# Tuning a minibinder against Bardet-Biedl syndrome 4

The starting design is a 77-residue minibinder with four helices, modelled against a portion of the vertebrate Bardet-Biedl syndrome 4 protein. All structures and outcomes described here are computed, not measured.

Target sequence: YIRKDYETCKAIIKEQLHETQGMCEYAVYVQALIMRLEGKIQHSLELFQSCAILNPQSSDNLKQVARSLFLLGKHKAAIEVYNEAARLNQKDWEISHNLGVCYIYTKDFRSVSAASAQ

Starting design: ENLFERLRRENPGNAREIFRVLFEIARRAEEAADGSREERRRAVRFAIRRLYDLLEEFRDNPVAQRILRQILRGIRN

Co-folded model of the target and the binder:
């Protein structure tokens, strides 16, 4: 076995699995987005959690879970999930912004300073 | 079992069109997320209208019908 061939094969398999799971997962993701806009926050959280199980490498899924948790008033849980989403995508400014908002609601002003610096 | 995978194999063009419309719905939903109640309602109406348009366009495709109705079921309630 050759390292180059192994990495190429792995990438092809991952892309095919992502595309297939992406279509299934994406339908649930879209449904959850719409339900949250309708105010069905708890149901949307359950659907976004299902998406995160299907695709655990997607920061978008974790970001949506955290947003639904925040809207339910579960700010500490939302912070934990936003931190995991940030590890997957460090360039997403929306995650840093939402962390800052969460820290304000938990009255942790030292953490707000760190989140805003990003 | 996986209806989207079956649709993609049997009718790749139909699958792409449905996926493209779902992308547009998602984009508008994200734009409305922090908006007013009116903006959120507009995004929901857009999504419902586009999903019904797809139901009509693909009414001769039972796999597409099942997928679209599954999405709409949670929204309509």
């Amino acid at each position: 076995y050759i390292r180059k061939d192994y990495e190429t094969c792995k990438a092809i398999i991952k892309e095919q699995l992502h595309e297939t799971q992406g279509m299934c997962e994406y339908a649930v993701y879209v449904q959850a987005l719409i339900m949250r806009l309708e105010g069905k926050i708890q149901h949307s959280l359950e659907l976004f959690q299902s998406c995160a199980i299907l695709n655990p490498q997607s920061s978008d899924n974790l970001k949506q879970v955290a947003r639904s948790l925040f809207l339910l008033g579960k700010h500490k849980a939302a912070i934990e999930v936003y931190n995991e989403a940030a590890r997957l995508n460090q360039k997403d400014w929306e995650i840093s912004h939402n962390l800052g908002v969460c820290y304000i609601y938990t009255k942790d002003f030292r953490s707000v300073s760190a989140a805003s610096a990003q | 079992e996986n209806l989207f995978e079956r649709l993609r194999r049997e009718n790749p063009g139909n699958a792409r069109e449905i996926f493209r419309v779902l992308f547009e719905i998602a984009r508008r939903a994200e734009e409305a997320a922090d908006g007013s109640r009116e903006e959120r309602r507009r995004a929901v109406r857009f999504a419902i209208r586009r999903l019904y348009d797809l139901l009509e366009e693909f009414r001769d495709n039972p796999v597409a019908q099942r997928i679209l109705r599954q999405i709409l079921r949670g929204i309509r309630n």

The binder lies across a mostly helical, largely hydrophobic surface. Its first two helices cover the target's Thr20, Met23, Tyr26, Ala27, Val30 and Leu33, while its third helix and tail gather around the target's Ile34. At the rim, binder Arg8 and Glu30 form salt bridges with target Glu19 and Arg67, respectively. Each variant is built from, and compared with, the working design, the best one up to that point.

## 1. Phe19Met

Phe19, in the binder's second helix, rests on the target's Met23 and Tyr26. Carrying Phe19Met, the binder is predicted to interact more strongly with the target than the starting design does.

The methionine retains the contact with target Tyr26. No new contact explains the gain, though a flexible chain may fit beside that ring more easily than a rigid phenyl group. This variant becomes the working design.

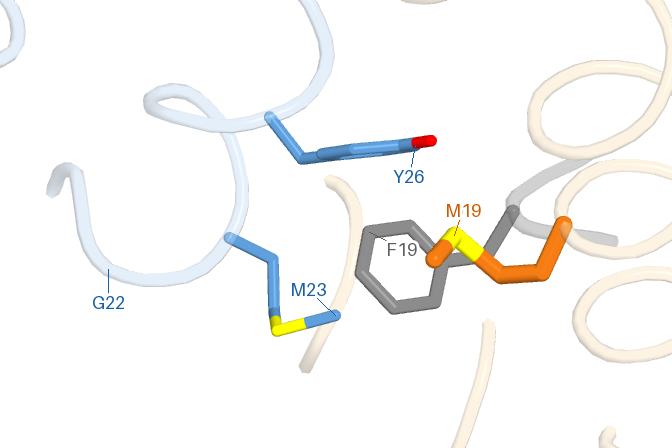
Phe19Met beside target Gly22, Met23 and Tyr26, with the old side chain in gray, the new one in orange and target residues in blue. Only one of the repeated predictions is pictured each time, with dashes for its possible hydrogen bonds; the description keeps to bonds found in a majority of the models.

## 2. Glu30Tyr and Leu51Phe

Binder Glu30 hydrogen-bonds to the target's Gln64, and Leu51, in the third helix, grazes the target's Ile34. The predicted effect of Glu30Tyr with Leu51Phe is a far looser hold.

No reliable binding arrangement emerges. Losing the carboxylate could matter, as could crowding by either ring, but the pair cannot be separated. Both are discarded.

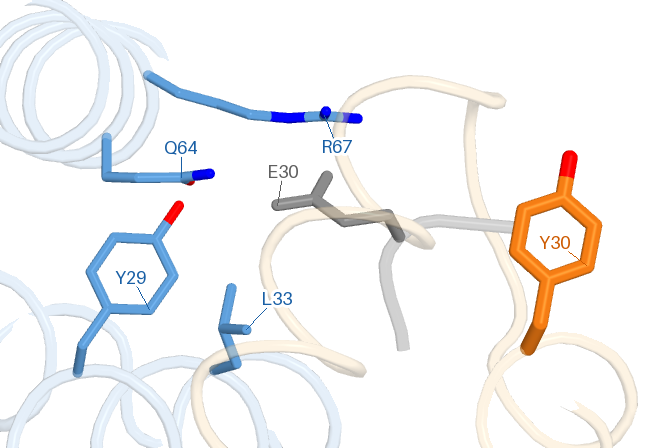
Glu30Tyr with target Tyr29, Leu33, Gln64 and Arg67, the two binders superimposed.

## 3. Phe4Leu and Phe23His

In the working design, Phe4 of the first helix only brushes the target's Cys24 and Ala27, while Phe23 of the second lies against the target's Tyr26. Once Phe4Leu and Phe23His are introduced, the design is expected to bind more tightly.

Leu4 settles against target Cys24. His23 preserves the packing on target Tyr26 and adds a hydrogen bond to it, which a phenyl ring cannot supply. Either change could be responsible, and both are carried forward.

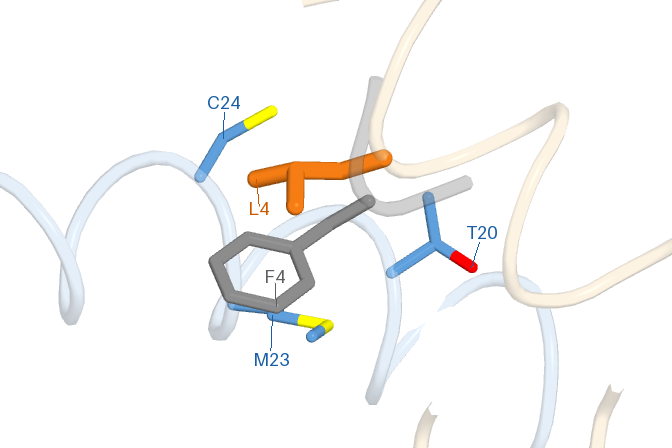
Phe4Leu near target Thr20, Met23 and Cys24, the two binders superimposed.

## 4. Ala47Trp

Ala47, in the binder's third helix, sets its methyl group against the target's Ile34. When the binder is modified by Ala47Trp, its computed affinity falls sharply.

The model no longer places the binder with confidence. Where an alanine already reaches the target, there is probably no room for an indole ring. Alanine stays.

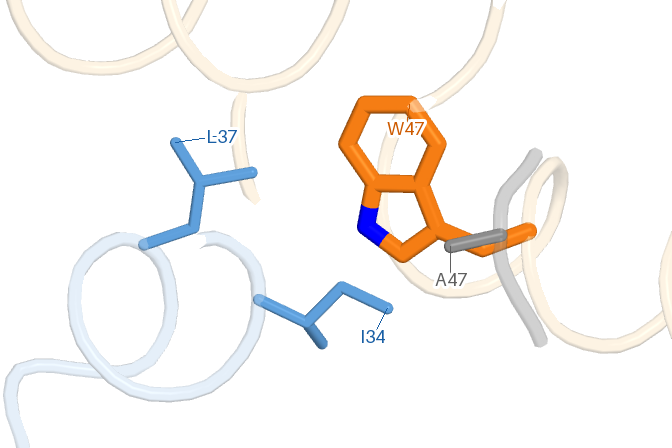
Ala47Trp beside target Ile34 and Leu37.

## 5. Ile71Leu and Ile75Leu

Ile71, in the binder's fourth helix, contacts the target's Ala27 and Gln31, and Ile75, in the tail, contacts the target's Ile34. With Ile71Leu and Ile75Leu in place, the model suggests that the binder binds less well.

Leu75 still meets target Ile34, but Leu71 keeps Ala27 and loses Gln31. Leucine and isoleucine differ only in branching, so shape seems to matter at one or both sites. The isoleucines are retained.

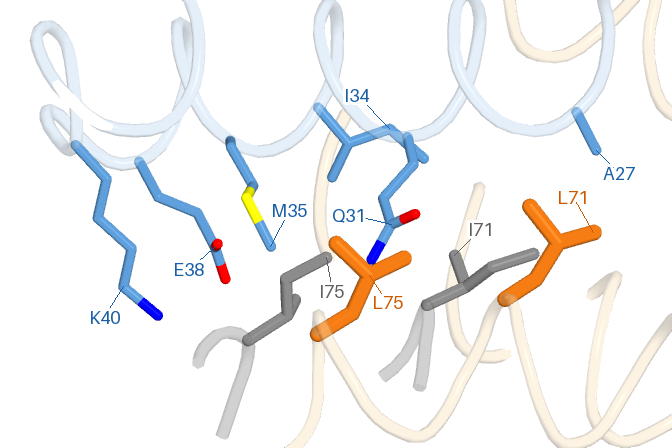
Ile71Leu and Ile75Leu with target Ala27, Gln31, Ile34, Met35, Glu38 and Lys40.

## 6. Asn2Thr, Ala26Glu and Val63Ile

Neither Asn2, near the binder's N terminus, nor Val63, in its fourth helix, has a lasting contact with the target. Ala26, in the second helix, skims the target's Tyr26, Val30 and Leu33. If Asn2Thr, Ala26Glu and Val63Ile are made together, predicted binding goes up.

Thr2 now lies against target Thr20 and Cys24, while Ile63 remains out of contact. Binder Glu26 packs against target Tyr26 and Leu33 and hydrogen-bonds to the tyrosine. Glutamate plausibly suits this spot because its methylenes can cover nonpolar surface while its carboxylate meets the hydroxyl. The credit cannot be divided, and all three mutations enter the working design.

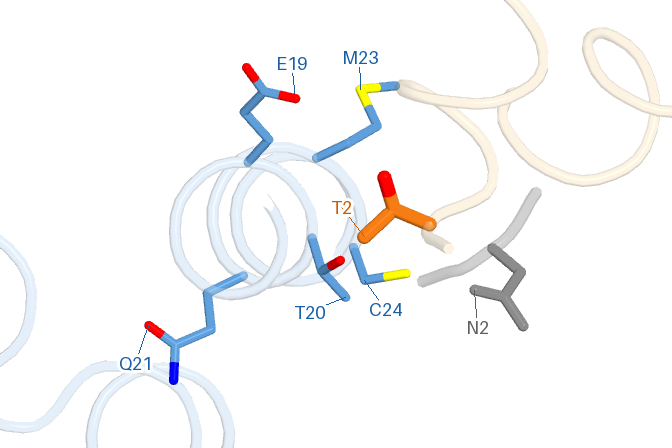
Asn2Thr near target Glu19, Thr20, Gln21, Met23 and Cys24, the two binders superimposed.

## 7. Ile71Tyr

Binder Ile71 sits against the target's Ala27 and Gln31. Carrying Ile71Tyr, the binder forms a modelled interaction that is much weaker than that of the working design.

Its position on the target becomes uncertain. A long, rigid phenol probably cannot fit where a compact aliphatic group meets the target helix. The mutation is dropped.

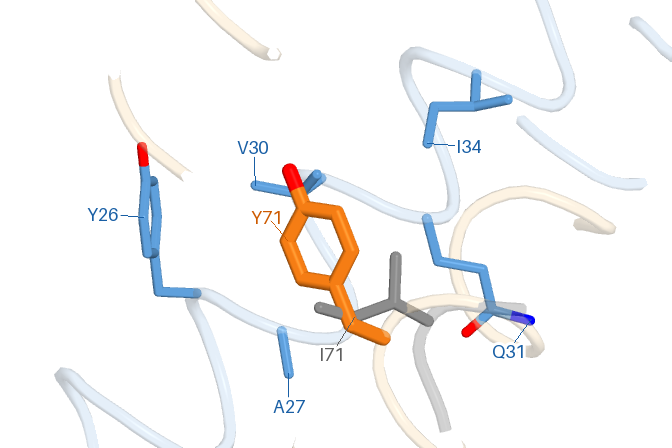
Ile71Tyr with target Tyr26, Ala27, Val30, Gln31 and Ile34, the two binders superimposed.

## 8. Phe58Leu

Phe58 belongs to the binder's third helix and makes no persistent contact with the target. The computed effect of Phe58Leu is a looser hold.

Leu58 is also out of contact. Elsewhere, binder Ile25 gains packing on target Val30, and binder Gln70 loses its hydrogen bond to target Gln31. The effect appears indirect, perhaps through the way the binder's helices support one another. Phenylalanine is kept.

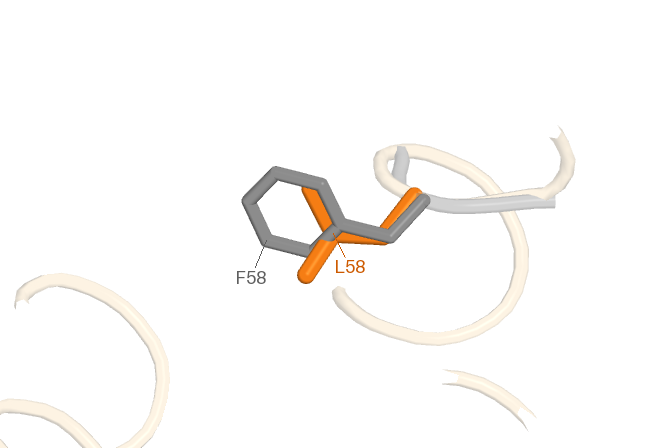
Phe58Leu with the two binders superimposed and no target residue near enough to draw.

## 9. Arg40Leu

Arg40, in the binder's third helix, leans on the target's Leu37. Once Arg40Leu is introduced, the design is predicted to be a far weaker binder.

It docks differently, with Leu40 against target Met23 and Tyr26, at the other end of the site. Arginine offers a nonpolar stem with a water-loving tip, and a purely hydrophobic replacement may encourage a competing arrangement. Arg40 remains.

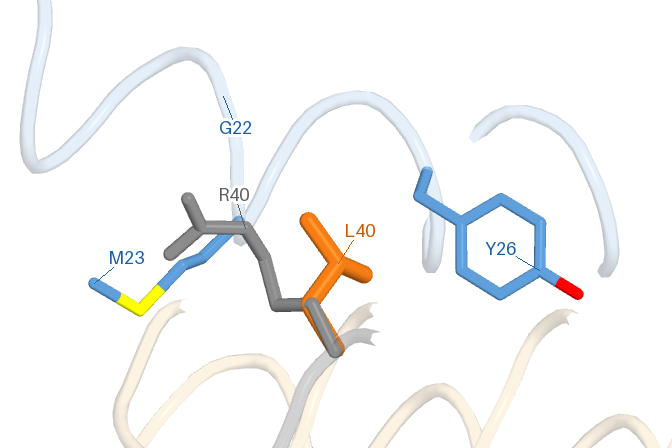
Arg40Leu near target Gly22, Met23 and Tyr26, the two binders superimposed.

## 10. Ile67Gly

Ile67, in the binder's fourth helix, presses on the target's Met23. With the Ile67Gly mutation, predicted affinity falls.

Glycine loses that contact. A salt bridge from binder Arg8 to target Glu19 and packing of binder Glu26 on target Tyr29 appear, but do not compensate. The likely costs are lost hydrophobic cover and a less stable helix, and the variant is set aside.

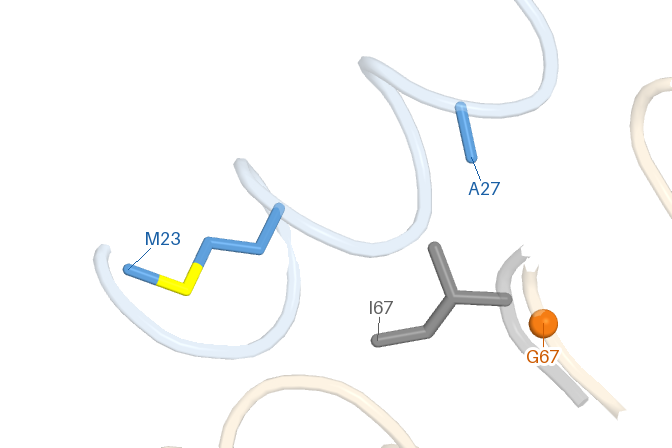
Ile67Gly beside target Met23 and Ala27.

## 11. Ala43Leu and Val44Ile

In the binder's third helix, Ala43 just reaches the target's Leu37, while Val44 nestles among the target's Ile34, Leu37 and Glu38. With Ala43Leu and Val44Ile in place, the binder is expected to bind less well.

Leu43 packs against target Leu37, and binder Glu26 picks up target Tyr29, but Ile44 keeps Leu37 and Glu38 while losing Ile34. The combined bulk may push this helix out of a close fit. Neither mutation is adopted.

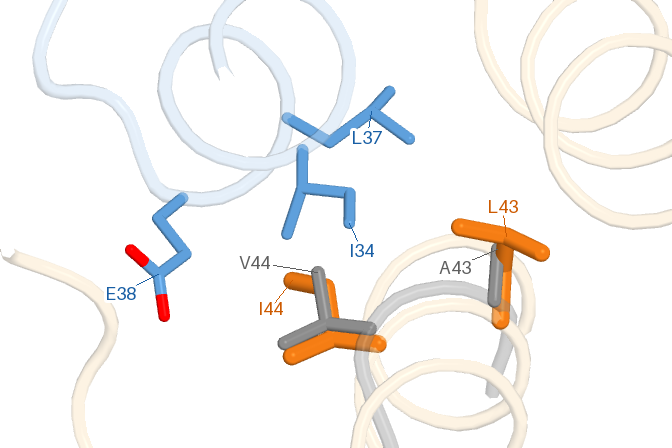
Ala43Leu and Val44Ile with target Ile34, Leu37 and Glu38.

## 12. Leu4Pro, Ala15Tyr and Glu38Arg

Binder Leu4 now contacts the target's Met23, whereas Ala15 and Glu38, in the binder's second and third helices, have no stable target partners. If Leu4Pro, Ala15Tyr and Glu38Arg are made, computed binding stays about where it was.

The binder shifts. Pro4 touches target Met23 and Cys24, Tyr15 packs on that methionine and hydrogen-bonds to its backbone, and Arg38 remains out of contact. The second helix gains further packing, but hydrogen bonds from binder Gln70, Arg73 and Gly74 to target Gln31 and Lys40 disappear. Gains and losses seem to cancel, and the working design is unchanged.

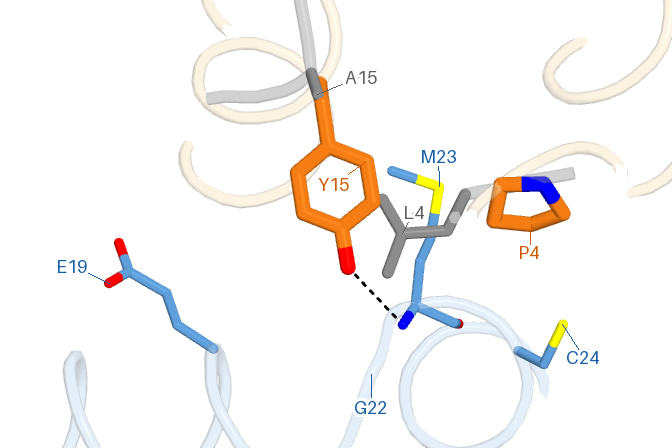
Leu4Pro and Ala15Tyr near target Glu19, Gly22, Met23 and Cys24, the two binders superimposed.

## 13. Gln70Lys, Arg73Lys and Ile75Val

Near the binder's C terminus, Gln70 hydrogen-bonds to the target's Gln31, Arg73 makes a backbone hydrogen bond with the same residue, and Ile75 covers the target's Ile34. Carrying Gln70Lys, Arg73Lys and Ile75Val, the binder forms a predicted interaction that roughly matches that of the working design.

Both lysines maintain hydrogen bonding to target Gln31. Lys70 also packs on it and on target Met23, Lys73 forms a salt bridge with target Glu19, and Val75 still touches target Ile34. The added contacts bring no clear benefit, perhaps because exposed salt bridges compete with water. These mutations are not carried forward.

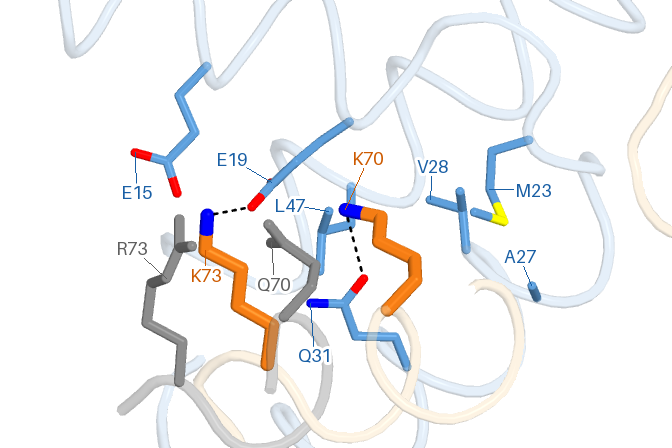
Gln70Lys and Arg73Lys with nearby target residues, including Glu19, Met23, Ala27 and Gln31.

## 14. Leu4Phe and Glu26Ile

Binder Leu4 rests on the target's Met23, and binder Glu26 contacts the target's Tyr26 and Leu33, hydrogen-bonding to the former. The modelled effect of Leu4Phe with Glu26Ile is a looser hold.

Phe4 meets target Cys24 instead, and Ile26 lies on target Tyr29, Val30 and Leu33. Target Tyr26 loses its hydrogen bond and packing with binder position 26, along with packing from binder His23. This plausibly explains the decline, although Phe4 may contribute. Both mutations are rejected.

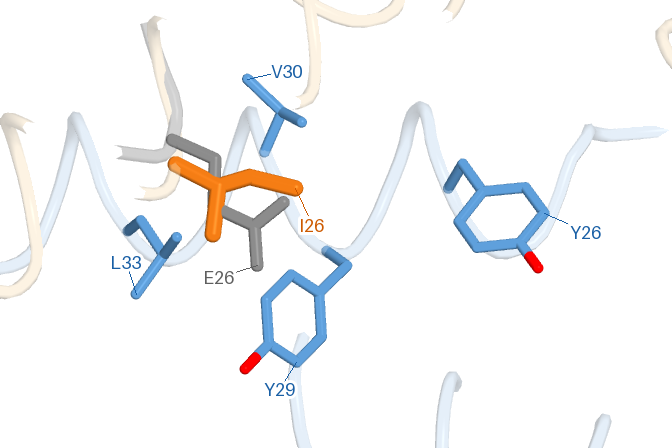
Glu26Ile beside target Tyr26, Tyr29, Val30 and Leu33.

## 15. Glu5Ile and Leu22Tyr

Glu5, in the binder's first helix, now has no consistent target contact, while Leu22, in the second, abuts the target's Tyr26. Once Glu5Ile and Leu22Tyr are introduced, the design is expected to be a much weaker binder.

The model finds no dependable placement for it. Crowding by Tyr22 is a reasonable suspect, but Glu5Ile is not tested separately. The working design stands.

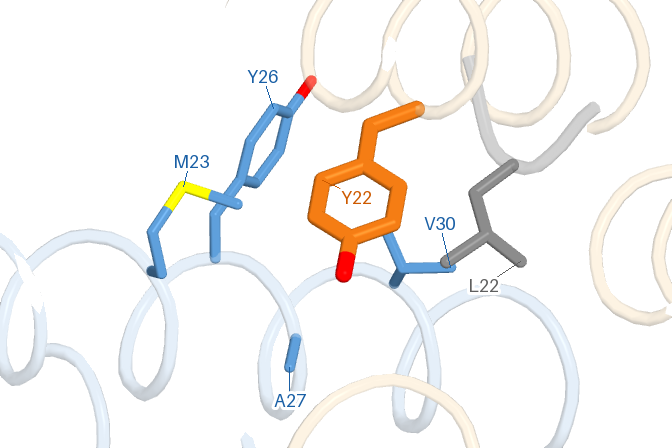
Leu22Tyr with target Met23, Tyr26, Ala27 and Val30.

## 16. Ile75Tyr

Ile75, in the binder's tail, lies against the target's Ile34. When the binder is modified by Ile75Tyr, its predicted affinity falls.

Tyr75 contacts target Glu38 instead, and binder Glu26 gains packing on target Tyr29. The ring seems too large to take the isoleucine's place, giving up a hydrophobic partner for a charged one. Isoleucine is retained.

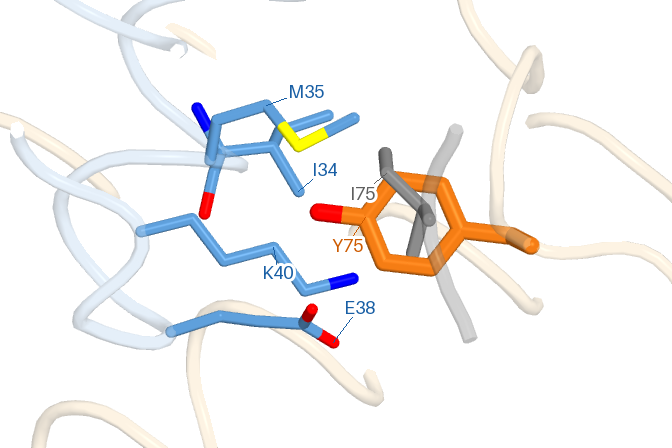
Ile75Tyr near target Ile34, Met35, Glu38 and Lys40.

## The final design

The best design overall is variant 6, which carries Asn2Thr, Phe4Leu, Phe19Met, Phe23His, Ala26Glu and Val63Ile. Its interface is modelled with confidence, and it is predicted to bind far better than the starting design.

Final design: ETLLERLRRENPGNAREIMRVLHEIERRAEEAADGSREERRRAVRFAIRRLYDLLEEFRDNPIAQRILRQILRGIRN

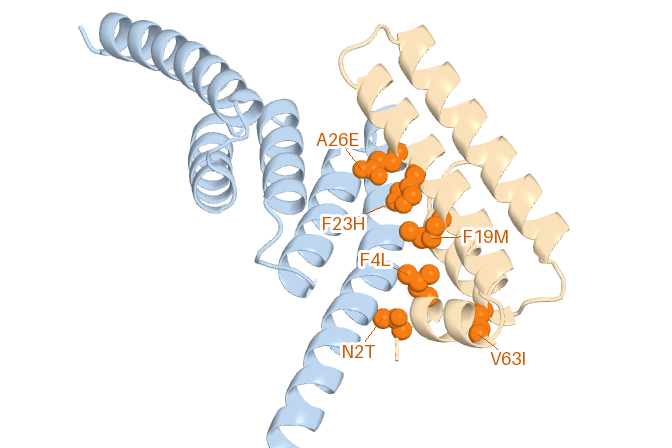
The final complex, with the target in pale blue, the binder in pale orange and the side chains that differ from the start as orange spheres.

## What this target wants from a binder

The predictions favor modest hydrophobic side chains along the target's exposed helical face. Binder Leu4, Met19 and Ile67 cover target Met23, with Thr2 alongside on target Thr20 and Cys24. Binder Ile71 fits against target Ala27 and Gln31, while Ile25, Val44, Ala47 and Ile75 enclose target Ile34.

Around target Tyr26, the favored arrangement combines nonpolar packing from binder Met19 and Leu22 with side chains that can both pack and hydrogen-bond, His23 and Glu26. The rim stays polar: binder Glu30 pairs with target Gln64, Asp34 with target Arg67, and the C-terminal segment with target Gln31 and Lys40.

The predictions argue against large aromatics at binder positions 47, 71 and 75 and, less certainly because those mutations come in pairs, at 22, 30 and 51. They also disfavor enlarging positions 43 and 44 together, replacing Arg40 with leucine, and trimming Ile67 or the noncontacting Phe58. On this surface, they favor a close fit over added bulk.